Researcher: What surface does this antibody Fv cover on its target, the fructose-specific EIIA component of the PTS system from Bacillota?

The target is: MAMFTINNMNMNLEGHTQAEILVSLAELATSLNLVVDRDSLVKDYQEREQESTTGFGNGIAIPHAKSNNVKTAAILFGRSTTDIEWQSLDGKPVNTFISLLVPANEGDVHLKLLAQLSRKLVHQDFVEILKRGDTREVLEIINQAIS

The starting Fv is: VH: DVQLQESGPSLVKPSQTLSLTCSVTGDSISSGLWSWIRKFPGNRLEYMGYVSYNGRTYYNPSLKSRISITRDTSKNQYYLDLNSVTTEDTATYYCANIMKGYWGQGTLVTVSA VL: DIVLTQSPATLSVTPGNSVSLSCRASQSLELMGHWYQQKSHESPRLLIKFAIVLESGIPSRFSGSGSGTDFTLSINSVETEDFGMYFCQQLRSRPLTFGGGTKLEIK

Co-folded model of the target and the binder:
């Protein structure tokens, strides 16, 4: 199953705030027919952020949703043009986004993806490719991380 | 090498304000989250709060009316003020940056008459 | 607040044997948990980040596993330097909270 393809990427996400970036990610998901509707996914993202930050650190956020609004498990990738406040636990803003979307009944897939990504995100060489690599490089390393 | 060092009084009387300083060397407090954590007798740890790189604070609701965390970036120091202390505030106080794994040595503060 | 319950409270072990320390959360942490070691007269030392990631400089005999509500710190072939207190911490929800600790002591 192809959870992450070149179509799941937006290297120039619109937005200057967390709320705006979450809308842009939801628009990408909607354009790929991954979710019921954009506004429902924005609400899911916001509810998850209210529990605690998805700001992993080192400029990376992993906004994610496990909900009935998600039709198919998928990963989105994006970069913003500016640094965005995400209240990350390392106290740094973010500009690179890996979003996990999982149907409500696939909780095991959700935890597996989080574990696979978290294991890689502590490595600076992986993070540098996410921040500065081209589309092909990012596609390759994310698919390697979740394989 | 990054080092965090707590300083302040080791004895405080009830109803007074406990004031501690964390001096940070080897890293800048203008980056990251800088926390205060205390360890009570009996090994119970309590997260007290933080000050962030942009001056934003977070305080544990259990301490909200009594706690203040501030910083001075020119001195690379951040501070804890805990008002209206009681003997139940006797603990070892640590400054810390949890995400980077930095902890101070800890300072025991005893609250007694 | 998320409550973390560590068990056992005390674990006696002969050096060379392997042990597992448990941390259970009152609600799912996903992977948002850390493990610390604290020896007598020392500050806490970060061992494991995000439930499973070994911190740089920590011996490979330490490992973390689990997700959701059940987390384990494993020490393969305990060494005499490993005796002390072990704490779990959750970073999933504010306020951040700690477990009550497990004392690892020589049998």
């Amino acid at each position: 199953m192809a959870m992450f393809t070149i179509n799941n990427m937006n290297m120039n996400l619109e937005g200057h705030t967390q709320a705006e970036i979450l809308v842009s990610l939801a628009e990408l998901a909607t354009s790929l027919n991954l979710v019921v509707d954009r506004d429902s996914l924005v609400k899911d993202y916001q509810e998850r952020e209210q529990e605690s930050t998805t700001g992993f650190g080192n400029g990376i956020a992993i906004p994610h949703a496990k909900s009935n609004n998600v039709k198919t498990a998928a990963i989105l990738f994006g970069r913003s043009t500016t640094d965005i406040e995400w209240q990350s636990l390392d106290g740094k803003p973010v500009n690179t986004f890996i979003s996990l979307l999982v149907p409500a009944n696939e909780g095991d897939v959700h935890l597996k993806l989080l574990a696979q990504l978290s294991r890689k995100l502590v490595h600076q060489d992986f993070v540098e490719i996410l921040k500065r690599g081209d589309t092909r490089e990012v596609l390759e390393i994310i698919n390697q991380a979740i394989s | 090498d990054v080092q965090l060092q707590e300083s302040g009084p080791s004895l405080v009387k009830p109803s007074q304000t406990l004031s501690l300083t964390c001096s940070v060397t080897g890293d800048s407090i203008s980056s990251g989250l800088w926390s205060w954590i205390r360890k009570f007798p009996g090994n119970r740890l309590e997260y007290m709060g933080y000050v962030s790189y942009n001056g934003r604070t977070y305080y544990n609701p259990s301490l909200k009316s009594r706690i203040s965390i501030t910083r001075d970036t020119s001195k690379n120091q951040y501070y804890l003020d805990l008002n209206s202390v009681t003997t139940e505030d006797t603990a070892t106080y640590y400054c810390a940056n949890i995400m980077k794994g930095y902890w101070g040595q800890g300072t025991l503060v005893t609250v007694s008459a | 607040d998320i409550v973390l319950t560590q068990s056992p409270a005390t674990l006696s072990v002969t050096p060379g044997n392997s042990v597992s320390l448990s941390c259970r959360a009152s609600q799912s942490l996903e992977l948002m948990g850390h493990w610390y070691q604290q020896k007598s007269h020392e500050s806490p030392r970060l061992l494991i980040k995000f439930a499973i990631v070994l911190e740089s400089g920590i011996p490979s005999r330490f490992s973390g596993s689990g997700s959701g509500t059940d987390f384990t710190l494993s020490i393969n072939s305990v060494e005499t330097e490993d005796f002390g207190m072990y704490f779990c911490q959750q970073l999933r929800s504010r306020p951040l909270t700690f477990g009550g600790g497990t004392k690892l002591e020589i049998k």

Modeller: The patch in question spans helices, loops and part of a strand. Nothing here is measured; every structure and effect on binding is a model's prediction. Numbering is sequential along each chain rather than by antibody convention. Binder residues are marked heavy-chain or light-chain; the rest are the target's.

Researcher: Would heavy-chain M99Y with light-chain K49Y make the binder better?

Modeller: Probably, yes; this mutant becomes the running best. The start has no reliable placement. Now heavy-chain Y99, in CDR-H3, hydrogen-bonds to the F56 backbone and rests against L89 and D90, while light-chain Y49, in the framework, meets V122. Either ring could help seat the Fv.

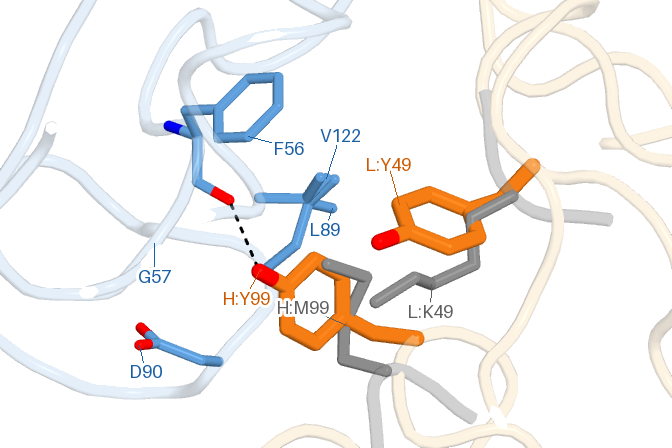
Heavy-chain M99Y and light-chain K49Y near F56, L89, D90 and V122, with old side chains gray, new ones orange and target residues blue. In every panel, a dashed line is a polar contact in that particular model; the discussion ignores those that don't recur across predictions.

Researcher: How do heavy-chain Y99F and light-chain R92F affect the favourability of binding?

Modeller: It is predicted to hold about level, so neither stays. Lacking the hydroxyl, heavy-chain F99 loses the F56 bond. In CDR-L3, light-chain F92 gives up a salt bridge to E51 but removes a positive charge near R48. These effects may cancel.

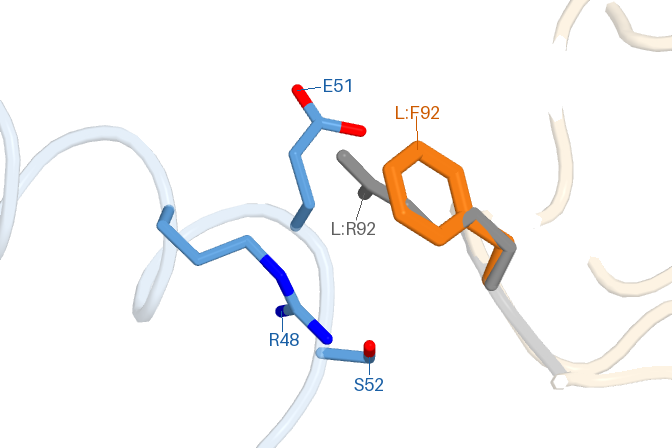
Light-chain R92F beside target R48, E51 and S52.

Researcher: Do heavy-chain N54K and light-chain I52K push affinity up or down?

Modeller: Down, in the prediction. Heavy-chain N54 grazes Q87 from CDR-H2, and light-chain I52 leans on R119 from CDR-L2. The mutant cannot be placed reliably, so repulsion between lysine and R119 is only a guess.

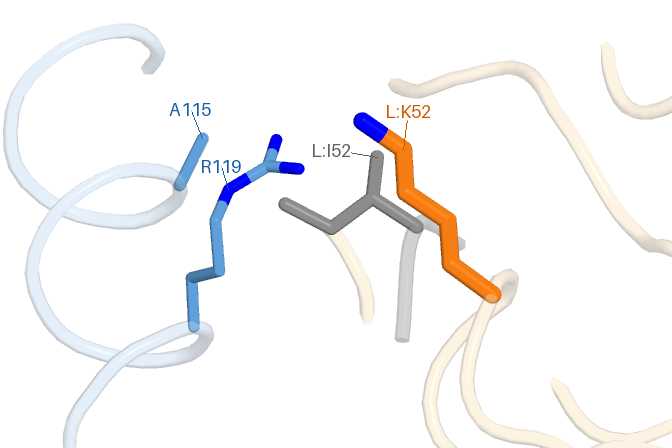
Light-chain I52K with target A115 and R119.

Researcher: How would light-chain F50S and S93F change engagement?

Modeller: They greatly weaken modelled engagement, leaving the placement uncertain. Light-chain F50 covers F56 and L89, whereas light-chain S93 only brushes E51. Losing that aromatic cover is a plausible cause, though the added bulk in CDR-L3 may also hurt.

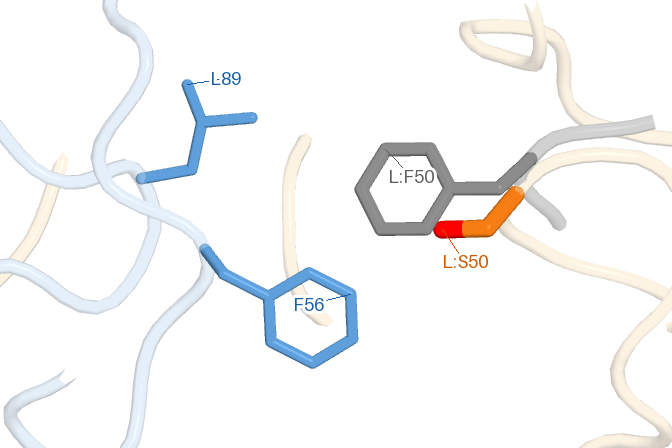
Light-chain F50S with target F56 and L89.

Researcher: Is light-chain L31V better, worse or the same as the running best?

Modeller: Better, by prediction, and it stays. In CDR-L1, leucine contacts L114 and A115; valine keeps A115, and neighbouring light-chain E30 now reaches H64. The shorter side chain may let the loop settle against the helix.

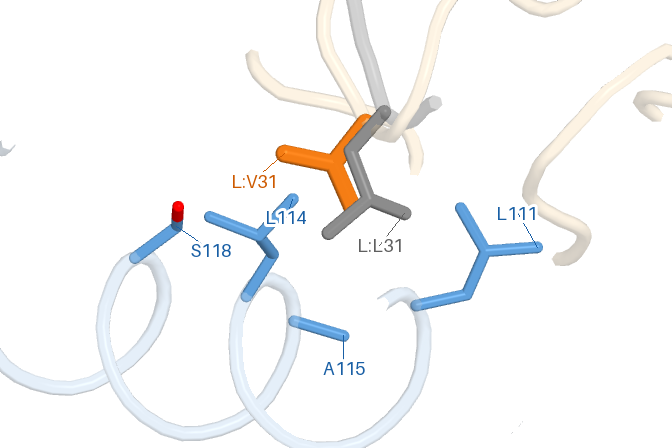
Light-chain L31V near target L111, L114, A115 and S118.

Researcher: Is light-chain I52S with R92F a gain-of-affinity pair?

Modeller: Yes, predicted affinity improves greatly, and both carry forward. Light-chain S52 eases off R119. Light-chain F92 lies against R48, E51 and target S52, keeping its backbone bond to that serine. Relief of repulsion from R48 may outweigh the lost E51 bridge, but the earlier mutant containing this phenylalanine shows no gain, so its partner swap seems to matter.

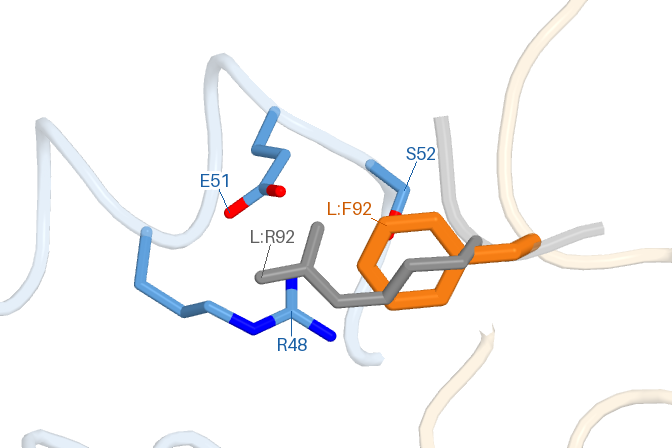
Light-chain R92F among target R48, E51 and S52.

Researcher: Would heavy-chain L33R with light-chain P95N improve the binder?

Modeller: Probably not; it looks unchanged, and both are dropped. Heavy-chain position 33, in CDR-H1, trades contact with G91 for a glancing touch on Q87. Light-chain position 95 makes no lasting contact either way.

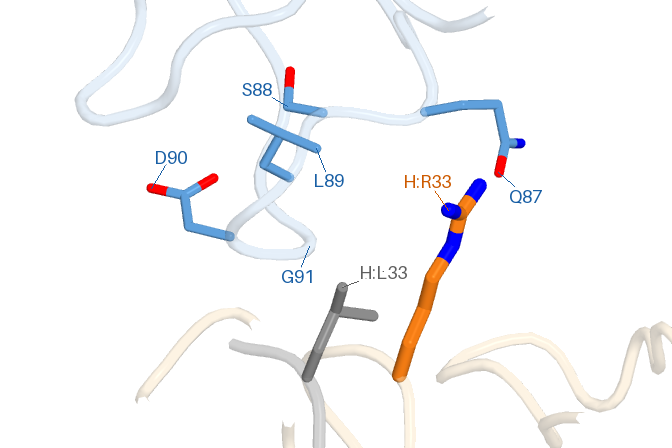
Heavy-chain L33R beside the target loop from Q87 to G91.

Researcher: What happens to binding favourability with heavy-chain I29D and light-chain S93G?

Modeller: It goes up in the model, and both stay. Heavy-chain D29 just reaches K92, while light-chain G93 loses faint contact with E51 and target S52. Heavy-chain S31 now meets K92, heavy-chain G32 bonds backbone to backbone with D90, and heavy-chain L33 meets L89, although heavy-chain Y53 loses its E85 bond. A reseated CDR-H1 may explain the gain.

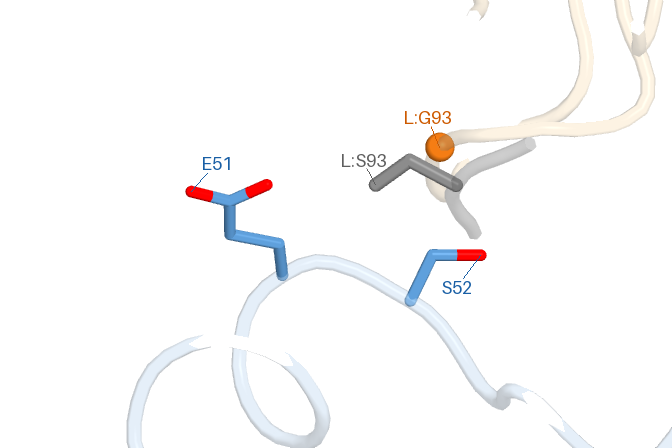
Light-chain S93G near target E51 and S52.

Researcher: In your opinion, do heavy-chain L33R and light-chain L96Y move affinity up or down?

Modeller: Up, as computed, giving a new running best. Heavy-chain R33 replaces packing against L89 with hydrogen bonds to the Q87 and S88 backbone, and light-chain Y96 newly skims L89. Heavy-chain D29 gains a K92 salt bridge and heavy-chain Y99 recovers its F56 bond, while heavy-chain G32 loses its D90 bond. Arginine suits backbone carbonyls, but its earlier neutral showing suggests it depends on its surroundings.

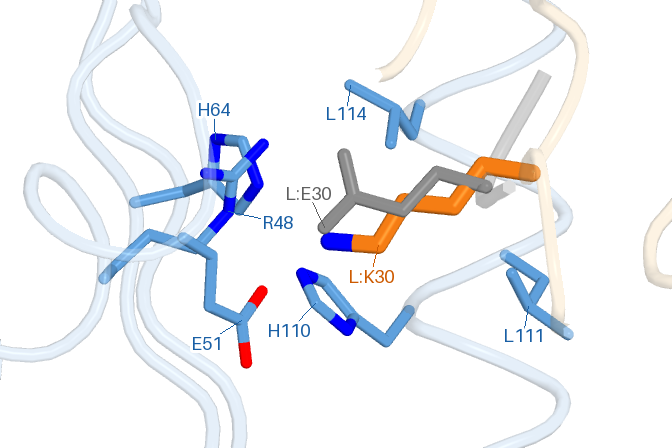
Light-chain E30K with target R48, H64, L111 and L114.

Researcher: That passes over a mutant that comes just before this pair, made on the design that has only just gained heavy-chain D29 and light-chain G93. How would light-chain E30K and Y49I change that design's engagement?

Modeller: They sharply weaken predicted engagement, and neither is kept. Light-chain E30 forms a salt bridge with R48, hydrogen-bonds to H64 and lies along L111 and L114; light-chain Y49 rests on V122. The mutant has no dependable placement. Reversing the charge beside R48 is the likelier culprit, though it is not isolated. The running best going forward is the design with heavy-chain L33R and light-chain L96Y.

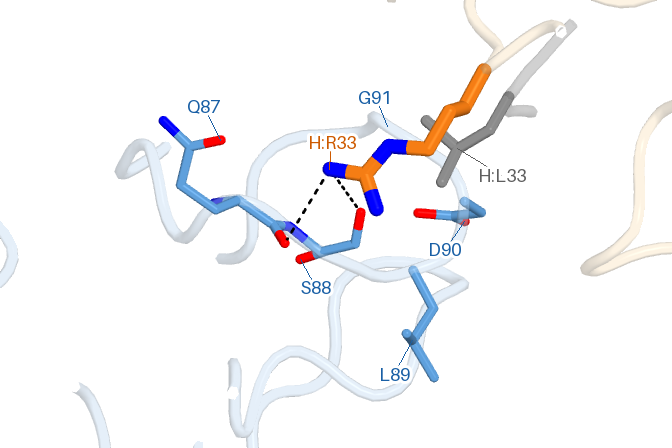
Heavy-chain L33R with target Q87, S88, L89, D90 and G91.

Researcher: Is heavy-chain S31I better, worse or the same as that running best?

Modeller: About the same, by prediction, so serine stays. It sits against K92, which isoleucine scarcely reaches. Extra hydrophobic bulk seems to find nothing to cover.

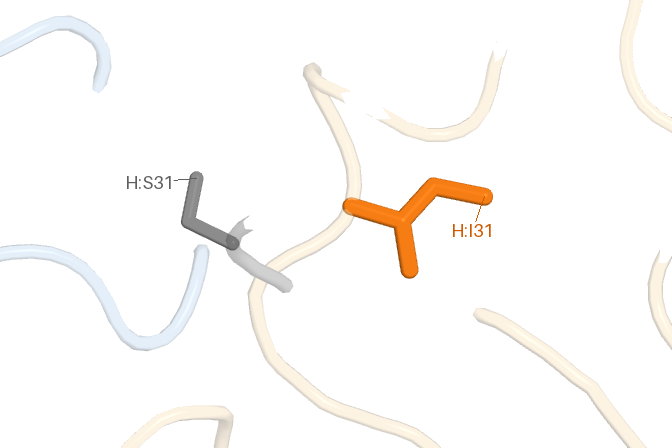
Heavy-chain S31I, with the old binder laid onto the new pose and no target residue close enough to draw.

Researcher: Do light-chain V31G and F50L gain affinity?

Modeller: No, expected affinity falls steeply. Glycine abandons valine's contacts with L114 and A115. Light-chain L50 keeps F56 and S118 but loses V122, and light-chain L91 comes away from L89. Both swaps shrink side chains, probably leaving hydrophobic surface poorly covered.

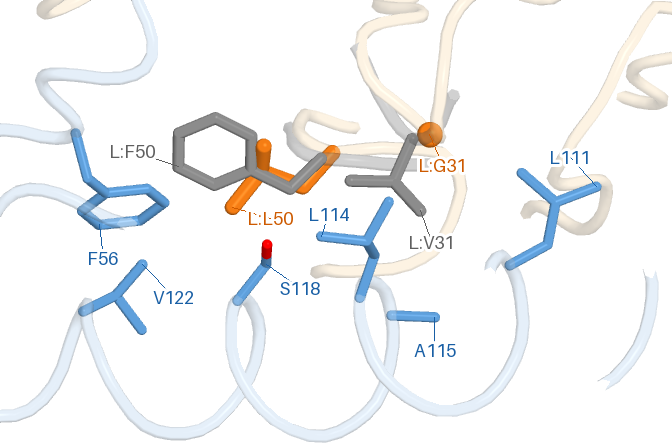
Light-chain V31G and F50L near target F56, L114, A115, S118 and V122.

Researcher: Would heavy-chain Y99S with light-chain E30Y make a better binder?

Modeller: Probably not; it looks far worse, with no trustworthy placement. Serine lacks the ring that covers L89 and D90 and the reach for the F56 backbone. Tyrosine cannot replace glutamate's salt bridge with R48. Either loss could be responsible.

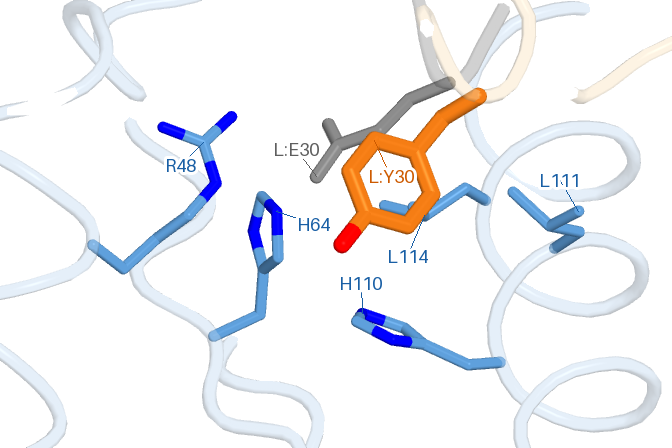
Light-chain E30Y, laid onto the earlier design's pose, near target R48, H64, L111 and L114.

Researcher: How is binding favourability affected by heavy-chain S30T, S52D and N54R with light-chain Y49K?

Modeller: It is predicted to rise, and all are kept. Heavy-chain T30 stays out of contact, heavy-chain D52 newly brushes G91, and heavy-chain R54 grazes E85 as asparagine does. Light-chain K49, the starting residue again, keeps V122, so tyrosine appears dispensable there. Heavy-chain R33 gains G91, heavy-chain Y99 gains G57 and trades its F56 bond for N58, and light-chain L91 loses L89. These contacts do not clearly explain the improvement.

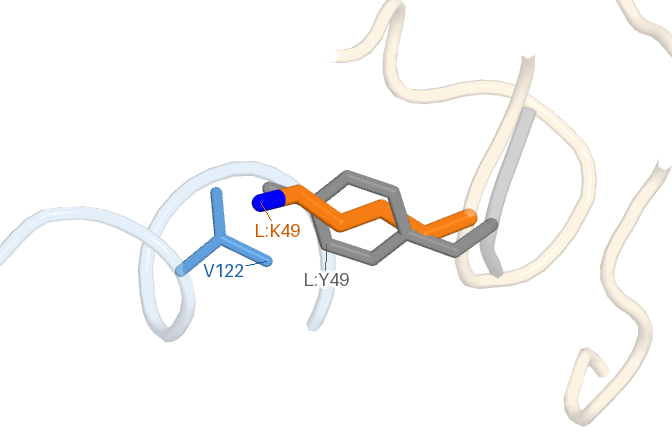
Light-chain Y49K beside target V122.

Researcher: Do heavy-chain S31E and light-chain F92H push affinity up or down?

Modeller: Neither direction, the model suggests, so the running best stands. Heavy-chain E31 loses serine's hydrogen bond to K92, only skimming it and D90. Light-chain H92 gains a bond to E51 but no longer lies against R48, possibly an even trade.

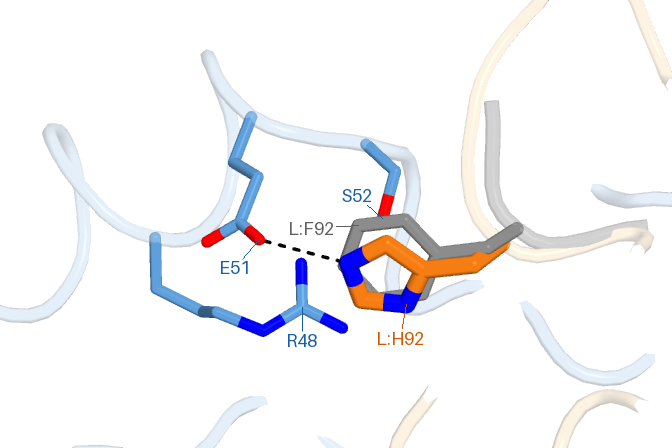
Light-chain F92H with target R48, E51 and S52.

Researcher: Which design is best overall?

Modeller: The one carrying heavy-chain I29D, S30T, L33R, S52D, N54R and M99Y, and light-chain L31V, I52S, R92F, S93G and L96Y. It is predicted to be far better than the start, with a confidently modelled interface.

Its sequence is: VH: DVQLQESGPSLVKPSQTLSLTCSVTGDSDTSGRWSWIRKFPGNRLEYMGYVDYRGRTYYNPSLKSRISITRDTSKNQYYLDLNSVTTEDTATYYCANIYKGYWGQGTLVTVSA VL: DIVLTQSPATLSVTPGNSVSLSCRASQSLEVMGHWYQQKSHESPRLLIKFASVLESGIPSRFSGSGSGTDFTLSINSVETEDFGMYFCQQLFGRPYTFGGGTKLEIK

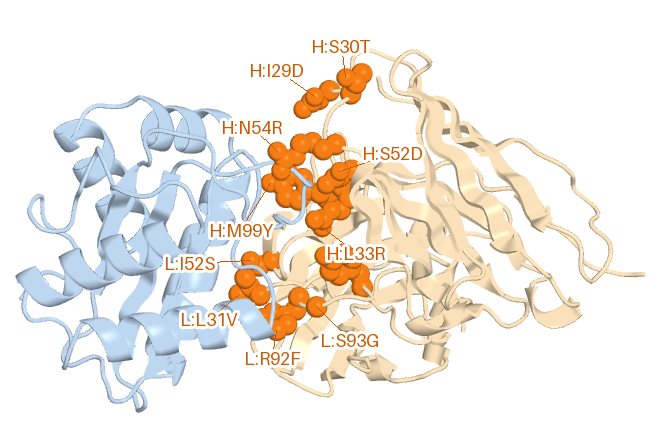
The final complex, with the target pale blue, the binder pale orange and side chains that differ from the start as orange spheres.

Researcher: What does this target want from a binder?

Modeller: The predictions favour an acid at light-chain 30 for R48 and H64, a compact hydrophobe at light-chain 31 for L114 and A115, and rings at light-chain 50 for F56 and V122, light-chain 92 for E51 and target S52, and heavy-chain 99 for L89 and D90. A small polar residue at light-chain 52 suits R119. Along the E85 to K92 loop, they favour polar partners: heavy-chain D29 and S31 for K92, heavy-chain R33 for the backbone and heavy-chain R56 for E85.

They disfavour replacing light-chain E30, putting lysine beside R119, or stripping packing from light-chain 31, light-chain 50 or heavy-chain 99. Most of these lessons come from combined swaps, so each position's share remains an inference.